The binding site on this PIN-family toxin, a toxin-antitoxin component from the Microgenomates group, posed a mixed chemical problem: exposed hydrophobic side chains had to be covered while nearby lysines and clustered aspartates needed water or charged partners. All effects on binding described here, like the structures themselves, were computed rather than measured in a laboratory.

Target sequence: MARNKTRVVLDTNVLVSAIVFGGTPKEVLNLILKEEFIGVTSISLMAELSEVVHKKFSFKKPDLEYLEEQINIDFEVVKPRNSVRSARDDDDNRVLEAAITGECDYIITGDEDLLVLKKYKNIRILTPKEFLSSIVKL

Starting 74-residue minibinder: QFELFWEKRDLSLEGFVERVNSFIRNIRDEVSKESIATLEALLAEVEEEPTEETYDKFQDELYKVLKEVLKKEQ

This is the structural model for those sequences.
Amino acid sequence: MARNKTRVVLDTNVLVSAIVFGGTPKEVLNLILKEEFIGVTSISLMAELSEVVHKKFSFKKPDLEYLEEQINIDFEVVKPRNSVRSARDDDDNRVLEAAITGECDYIITGDEDLLVLKKYKNIRILTPKEFLSSIVKL
Amino acid sequence: QFELFWEKRDLSLEGFVERVNSFIRNIRDEVSKESIATLEALLAEVEEEPTEETYDKFQDELYKVLKEVLKKEQ
């Protein structure tokens, strides 16, 4: 019997890149929007995203509210209850927490501190480009 | 939908370059001059030849700059 849809978490910088700049991060996001995969995020990752786009990309309150609304529609939002301290950077730990809580198959990131792990508790850690290459071969 | 939000953006190469330049202006004092210079050089490569390869090199540096910026917000 085929599994349920593959579940992925995108780190904040991948999602920022997809929204603001495009490229392979946008290609991954588009697969989530088309419901090819289940995108997972968390309350803390959403808060991080909102802060970055507001402060660094000049998104104003209406844009932030629209973005949050769209994420709630297109992503499964989880609320991790247990802290993860497996990575040195707390932002990376927030990604690991969301991936565990959301029962993800993949973490999609450009962060070398996460990528060096290659996987975490059977969750594969890939760049957007690596992820797209892997699903084409399947 | 995300597609409607996304469609409000200028998706041309010119729009992409403007968004990157705006970002650099906003974060210039938060990251090293070396990181800025590298990002600008890779953006120039994208402008000269907008290919998957030039974009991927730019994207890799952008991830590093974004992480540096996020750590400063902590």
């Amino acid at each position: 019997m085929a599994r349920n849809k593959t579940r992925v978490v995108l780190d904040t910088n991948v999602l920022v890149s997809a929204i603001v700049f495009g490229g392979t991060p946008k290609e991954v996001l588009n697969l989530i929007l088309k419901e090819e995969f289940i995108g997972v995020t968390s309350i803390s990752l959403m808060a991080e995203l909102s802060e970055v786009v507001h402060k660094k990309f000049s998104f104003k309150k209406p844009d932030l509210e629209y973005l949050e609304e769209q994420i709630n529609i297109d992503f499964e939002v989880v609320k991790p209850r247990n802290s993860v301290r497996s990575a040195r950077d707390d932002d990376d730990n927030r990604v690991l927490e969301a991936a565990i809580t959301g029962e993800c198959d993949y973490i999609i990131t450009g962060d070398e501190d996460l990528l060096v792990l290659k996987k975490y508790k059977n969750i594969r850690i890939l760049t957007p480009k690596e992820f797209l290459s892997s699903i084409v071969k399947l | 939908q995300f597609e409607l939000f996304w469609e409000k953006r200028d998706l041309s190469l010119e729009g992409f370059v403007e968004r990157v330049n705006s970002f650099i202006r906003n974060i210039r004092d938060e990251v090293s001059k070396e990181s800025i210079a590298t990002l600008e050089a890779l953006l120039a490569e994208v402008e000269e030849e907008p290919t998957e390869e030039t974009y991927d090199k730019f994207q890799d540096e952008l991830y590093k700059v974004l992480k540096e910026v996020l750590k400063k917000e902590q």

Each round mutated the running best, and mutations were carried forward only where stated.

## Round 1: L62H, L66F

In binder helix 3, L62 rested on target F21, and L66 on target N13, V16 and F57. The binder bearing L62H and L66F was predicted to stick far worse than the starting design. No reliable pose emerged, and the two effects could not be separated.

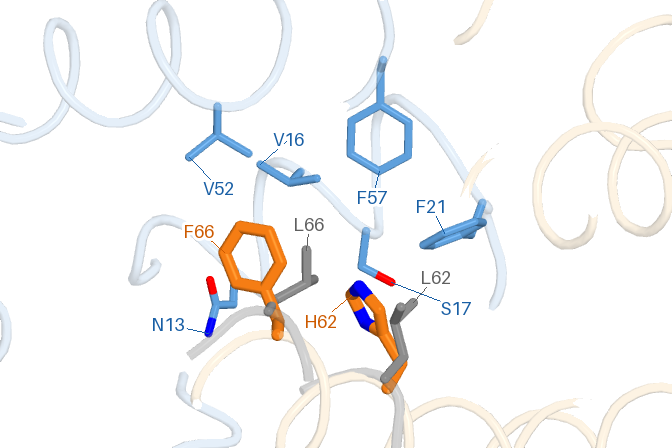
L62H and L66F (old side chains gray, new orange) beside target N13, V16, F21 and F57 (blue). In every panel, a dashed line is a polar contact in that particular model; some don't hold up in repeat predictions, and the text doesn't count them.

## Round 2: L4V

L4, in the binder's N-terminal loop, had no consistent partner. L4V boosted predicted affinity and was kept. Valine only grazed target Y66, but binder W6 gained a hydrogen bond to the target I19 backbone, suggesting an indirect benefit.

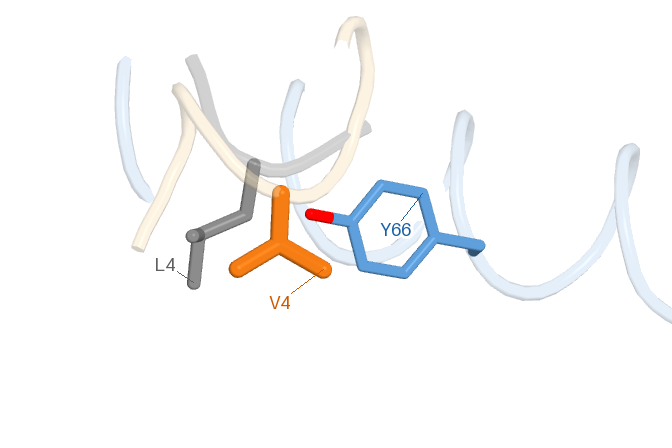
L4V beside target Y66.

## Round 3: F2Y, V20T, Y63N

Binder F2 contacted target L33 and Q70; binder V20, target F21; and binder Y63, target V14, G110 and P128. Modelling suggested that F2Y, V20T and Y63N together left affinity lower. Y2 moved to target K34, T20 merely brushed F21, and N63 retained only G110, so reduced packing was a plausible cause.

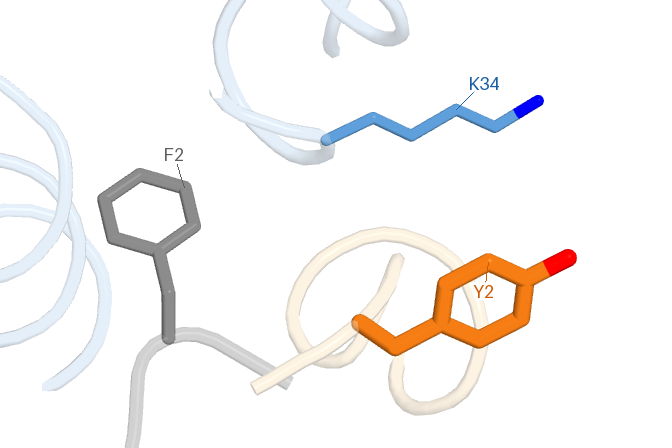
F2Y near target K34, with the old binder laid onto the new pose.

## Round 4: Y63V, Q74H

Y63V replaced the ring covering target V14, G110 and P128, while Q74H replaced a hydrogen-bond partner of target D91. The prediction was greatly reduced binding. Without a dependable pose, contacts could not explain the loss.

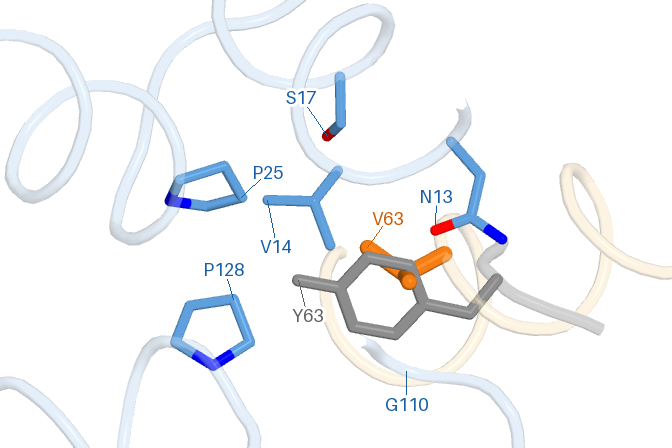
Y63V among target V14, P25, G110 and P128.

## Round 5: L66N

L66N put an amide where leucine met target N13, V16 and F57. This binder was expected to engage far less tightly than the running best. It could not be placed reliably, but the single mutation suggested that position 66 needed a nonpolar side chain.

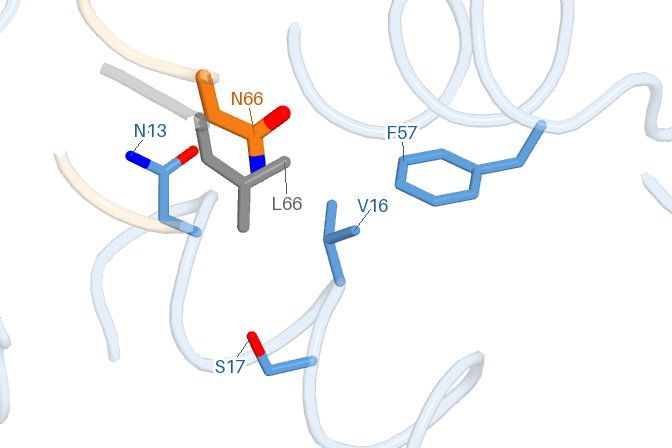
L66N with target N13, V16, S17 and F57.

## Round 6: E7F, F16L

Binder loop residue E7 lacked a stable contact, while F16 in helix 1 lay against target F21. The binder bearing E7F and F16L was predicted to stick better and became the running best. F7 reached target L33 and L16 retained F21. The pose shifted, and binder W6 exchanged its hydrogen bond for packing against target L67, Q70 and I71. Greater hydrophobic burial probably helped, although neither mutation was tested alone.

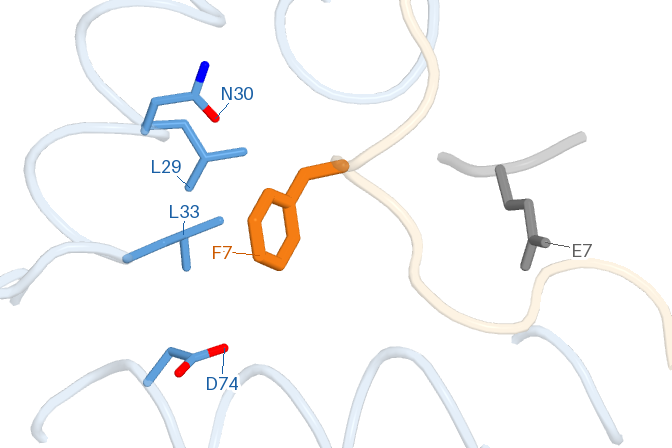
E7F near target L29 and L33, with the old binder overlaid on the new pose.

## Round 7: L66V, L70I

Binder L66 touched target N13, V16 and F57; binder L70 touched target E48 and D91. Together, L66V and L70I severely compromised predicted affinity. I70 met target T12, E48 and V52, but V66 retained only N13, perhaps because valine was too short to reach the hydrophobic pair.

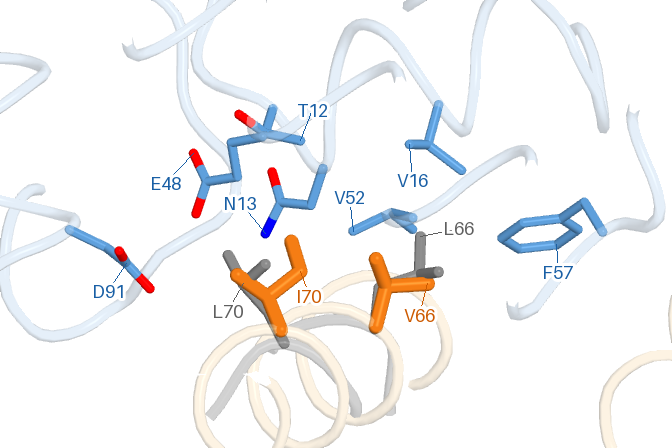
L66V and L70I among target N13, V16, E48, V52 and F57.

## Round 8: Y63Q, E73G

Binder Y63 covered target V14, P25, G110 and P128, while binder E73 formed salt bridges with target K55 and K56. Y63Q with E73G left modelled affinity far lower. Q63 touched only target N13, G73 had no regular partner, and binder Q59 lost its hydrogen bond to target S17. Lost packing and polar pairing may both have contributed.

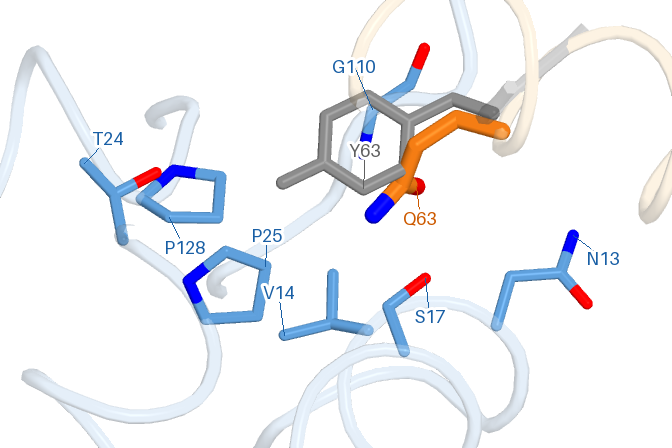
Y63Q with target N13, V14, P25, G110 and P128.

## Round 9: E30D, L66Y, L70E

Binder E30 paired with target K56, L66 lay on target N13, V16 and F57, and L70 adjoined target E48 and D91. For E30D, L66Y and L70E together, the prediction was much weaker binding. Y66 kept leucine's partners, but the shorter D30 lost the salt bridge, and E70 faced probable repulsion from target E48, D89 and D91.

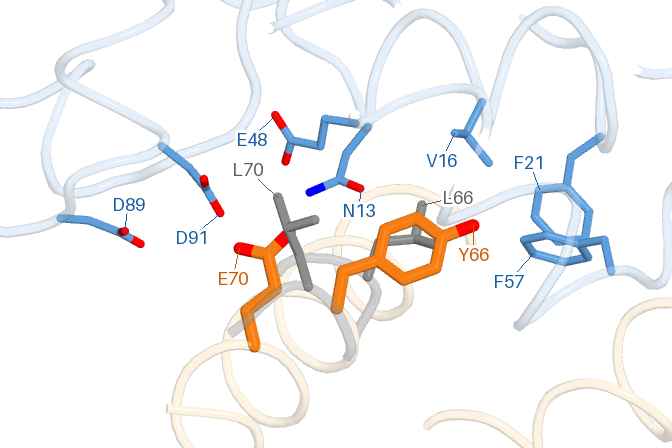
L66Y and L70E near target V16, E48, F57, D89 and D91.

## Round 10: E3P, L11P, L70M

Binder E3 had no lasting contact, L11 touched target F21, and L70 bordered target E48 and D91. The binder bearing E3P, L11P and L70M was computed to engage more tightly, and all three were kept. P3 met target L33, P11 lost contact, and M70 reached target T12, E48 and V52. Binder F7 moved onto target F59, Y66 and L67. The prolines may have shaped the loop while flexible methionine fitted its neighbours, but no single mutation could be credited.

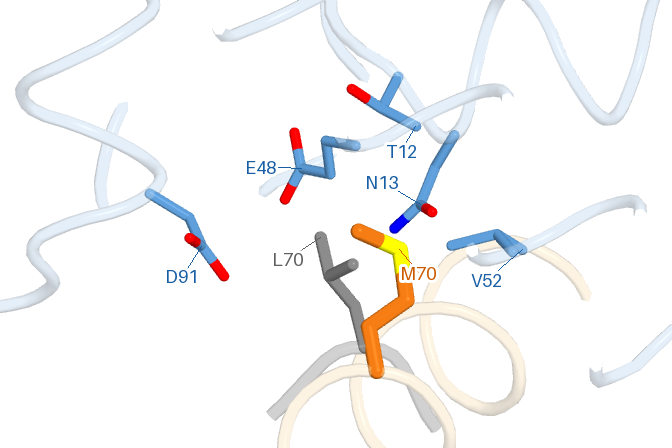
L70M with target T12, E48, V52 and D91.

## Round 11: F5N, W6I

Binder F5 lay on target K26, L29 and L33. Binder W6 nestled among target L15, I19, L29, L33, L67, Q70, I71 and F75, hydrogen-bonding to target D74. With F5N and W6I, the binder was predicted to stick worse. Both replacements only skimmed target Y66, suggesting that they could not cover this hydrophobic patch as the rings had.

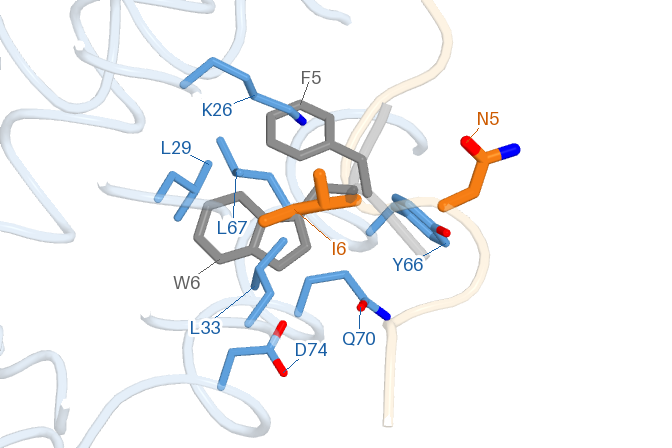
F5N and W6I near target L29, L33, Y66, L67 and D74.

## Round 12: F2Y

Binder F2 no longer had a consistent partner. F2Y compromised predicted affinity. Tyrosine also lacked a partner, so its own contacts offered no explanation, although binder F7 lost target I19 and F59.

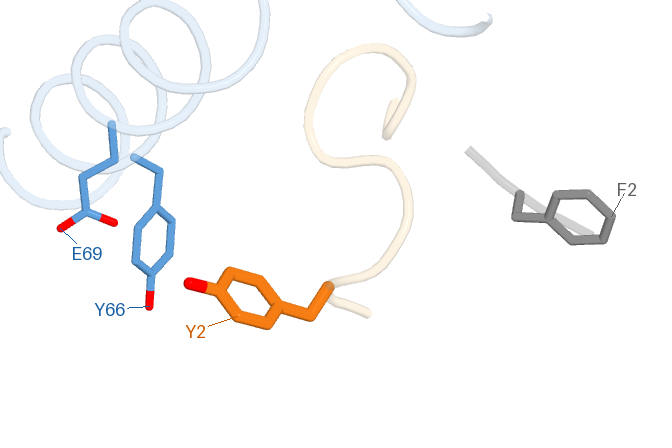
F2Y near target Y66 and E69, with the old binder superimposed on the new pose.

## Round 13: R19G

R19, in binder helix 1, lay against target V20 and F21 and hydrogen-bonded to that valine's backbone. Modelling suggested that R19G left affinity far lower. Glycine scarcely reached F21, the pose shifted, and binder W6 lost target L15, L29 and L33. Arginine probably anchored the helix, which glycine may also have destabilized.

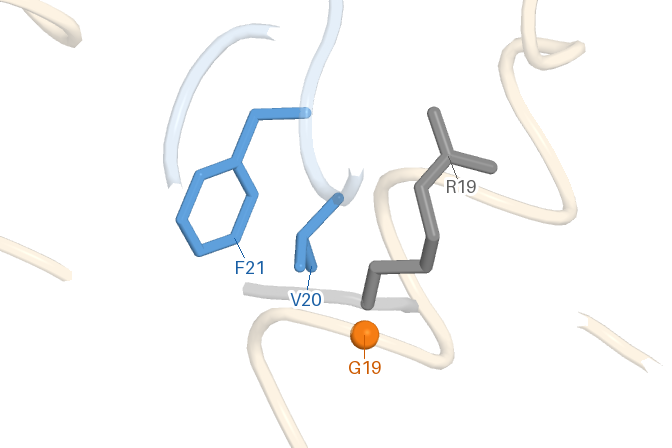
R19G beside target V20 and F21.

## Round 14: F5N, E52R, E73L

Binder F5 covered target K26, L29 and L33, E52 grazed target K129, and E73 had no stable partner. F5N, E52R and E73L together were predicted to reduce binding. N5 moved to target Y66, R52 formed a salt bridge with target E27, and L73 met target E51, V52 and K56. These additions may not have offset the missing ring.

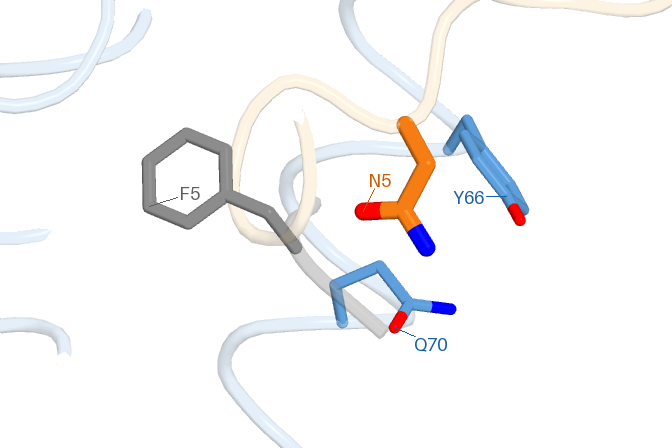
F5N near target Y66 and Q70, with the old binder laid onto the new pose.

## Round 15: L66E

L66E introduced a charge where leucine contacted target N13, V16 and F57. The mutant was expected to engage far less tightly than the running best. Glutamate hydrogen-bonded to target S17 but lost V16 and F57. As with L66N, a polar group seemed a poor substitute for hydrophobic packing.

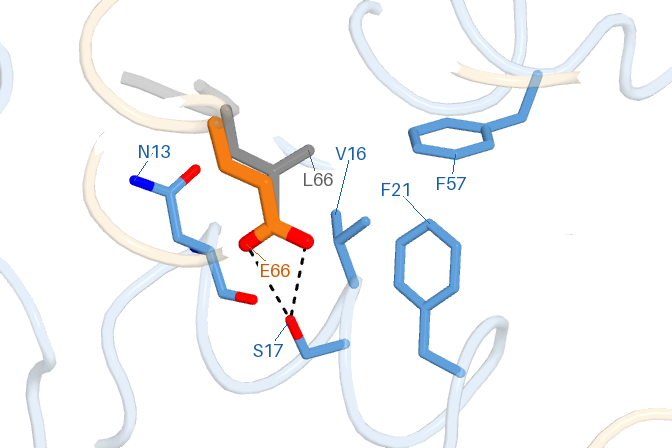
L66E with target N13, V16, S17 and F57.

## Round 16: F2Y, F5N, E68A

Binder F2 and E68 lacked lasting contacts, whereas F5 touched target K26, L29 and L33. The binder bearing F2Y, F5N and E68A was predicted to stick far worse. Y2 and A68 found no partners, N5 met target Y66, and the pose shifted. Binder W6 lost target L15, L29 and L33, a likely contributor.

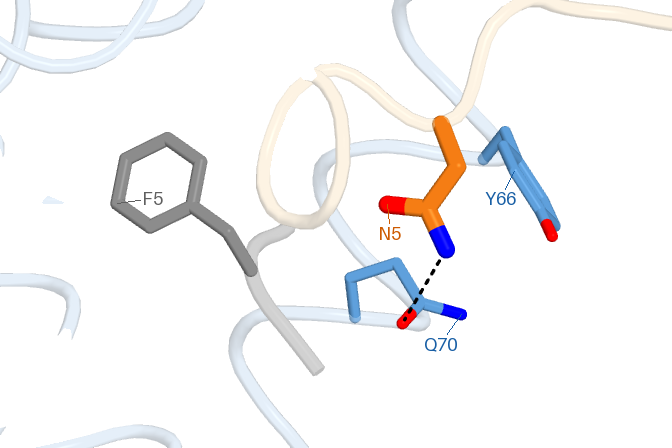
F5N beside target Y66 and Q70, with the old binder overlaid on the new pose.

## Round 17: F2M, I27V, L66F

Binder F2 had no regular partner, I27 leaned on target K56, and L66 on target N13, V16 and F57. F2M, I27V and L66F together sharply compromised computed affinity. No trustworthy pose resulted, as in round 1, hinting that phenylalanine fitted position 66 poorly, though it was never tested alone.

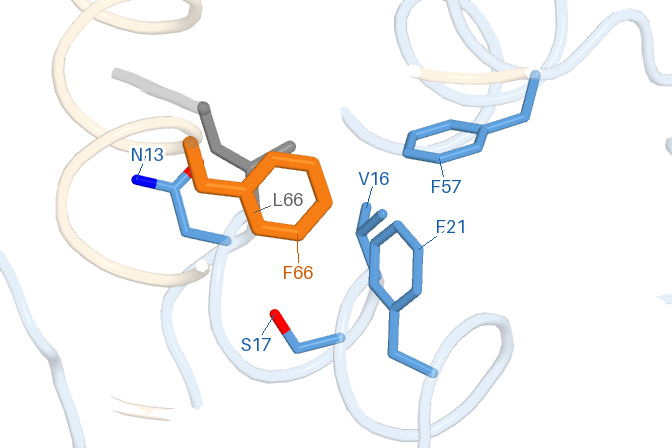
L66F among target N13, V16, F21 and F57.

## Round 18: F7D

Binder F7 rested against target I19, F59, Y66 and L67. F7D left modelled affinity lower than before. Aspartate formed a salt bridge with target K26, which apparently did not repay the lost ring packing, and neighbouring binder W6 lost target L15 and L67.

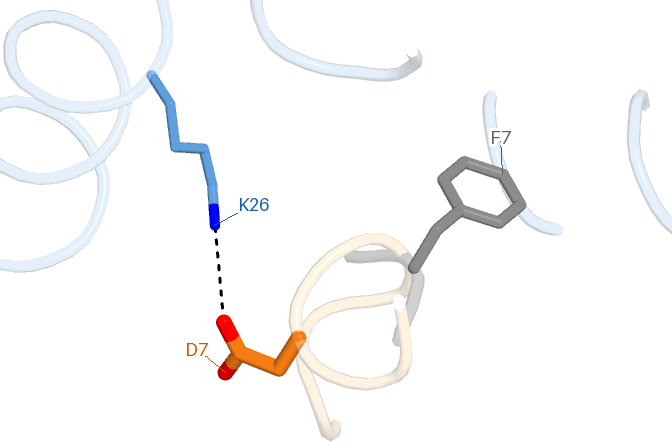
F7D beside target K26.

## The resulting design

The best design came from round 10. It carried E3P, L4V, E7F, L11P, F16L and L70M, had a confidently modelled interface, and was predicted to bind far better than the start.

Final sequence: QFPVFWFKRDPSLEGLVERVNSFIRNIRDEVSKESIATLEALLAEVEEEPTEETYDKFQDELYKVLKEVMKKEQ

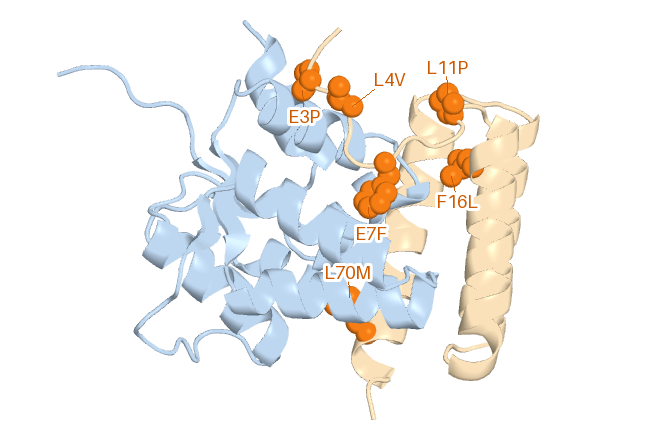
The final complex, with the target pale blue, the binder pale orange and side chains differing from the start as orange spheres.

The predictions favored aromatic side chains at binder positions 5 to 7, with W6 central to the target's hydrophobic patch. In helix 1 they favored R19, bonded to the target V20 backbone, while nonpolar binder residues 16, 20, 23 and 62 surrounded target F21. In helix 3 they favored leucine at 66 and, on evidence from combined mutations only, tyrosine at 63 and methionine at 70. The best design also retained complementary charges: binder E30 with target K56, binder D56 with target K129, and binder K67 with target D92, D111 and D113.

The predictions disfavored polar residues at binder position 66, glycine at 19, tyrosine at 2 and removal of the rings at 5 to 7. Less certainly, they disfavored resizing residue 66 or placing an acid at 70. Designs that traded hydrophobic packing for a new hydrogen bond or salt bridge were repeatedly predicted to bind worse.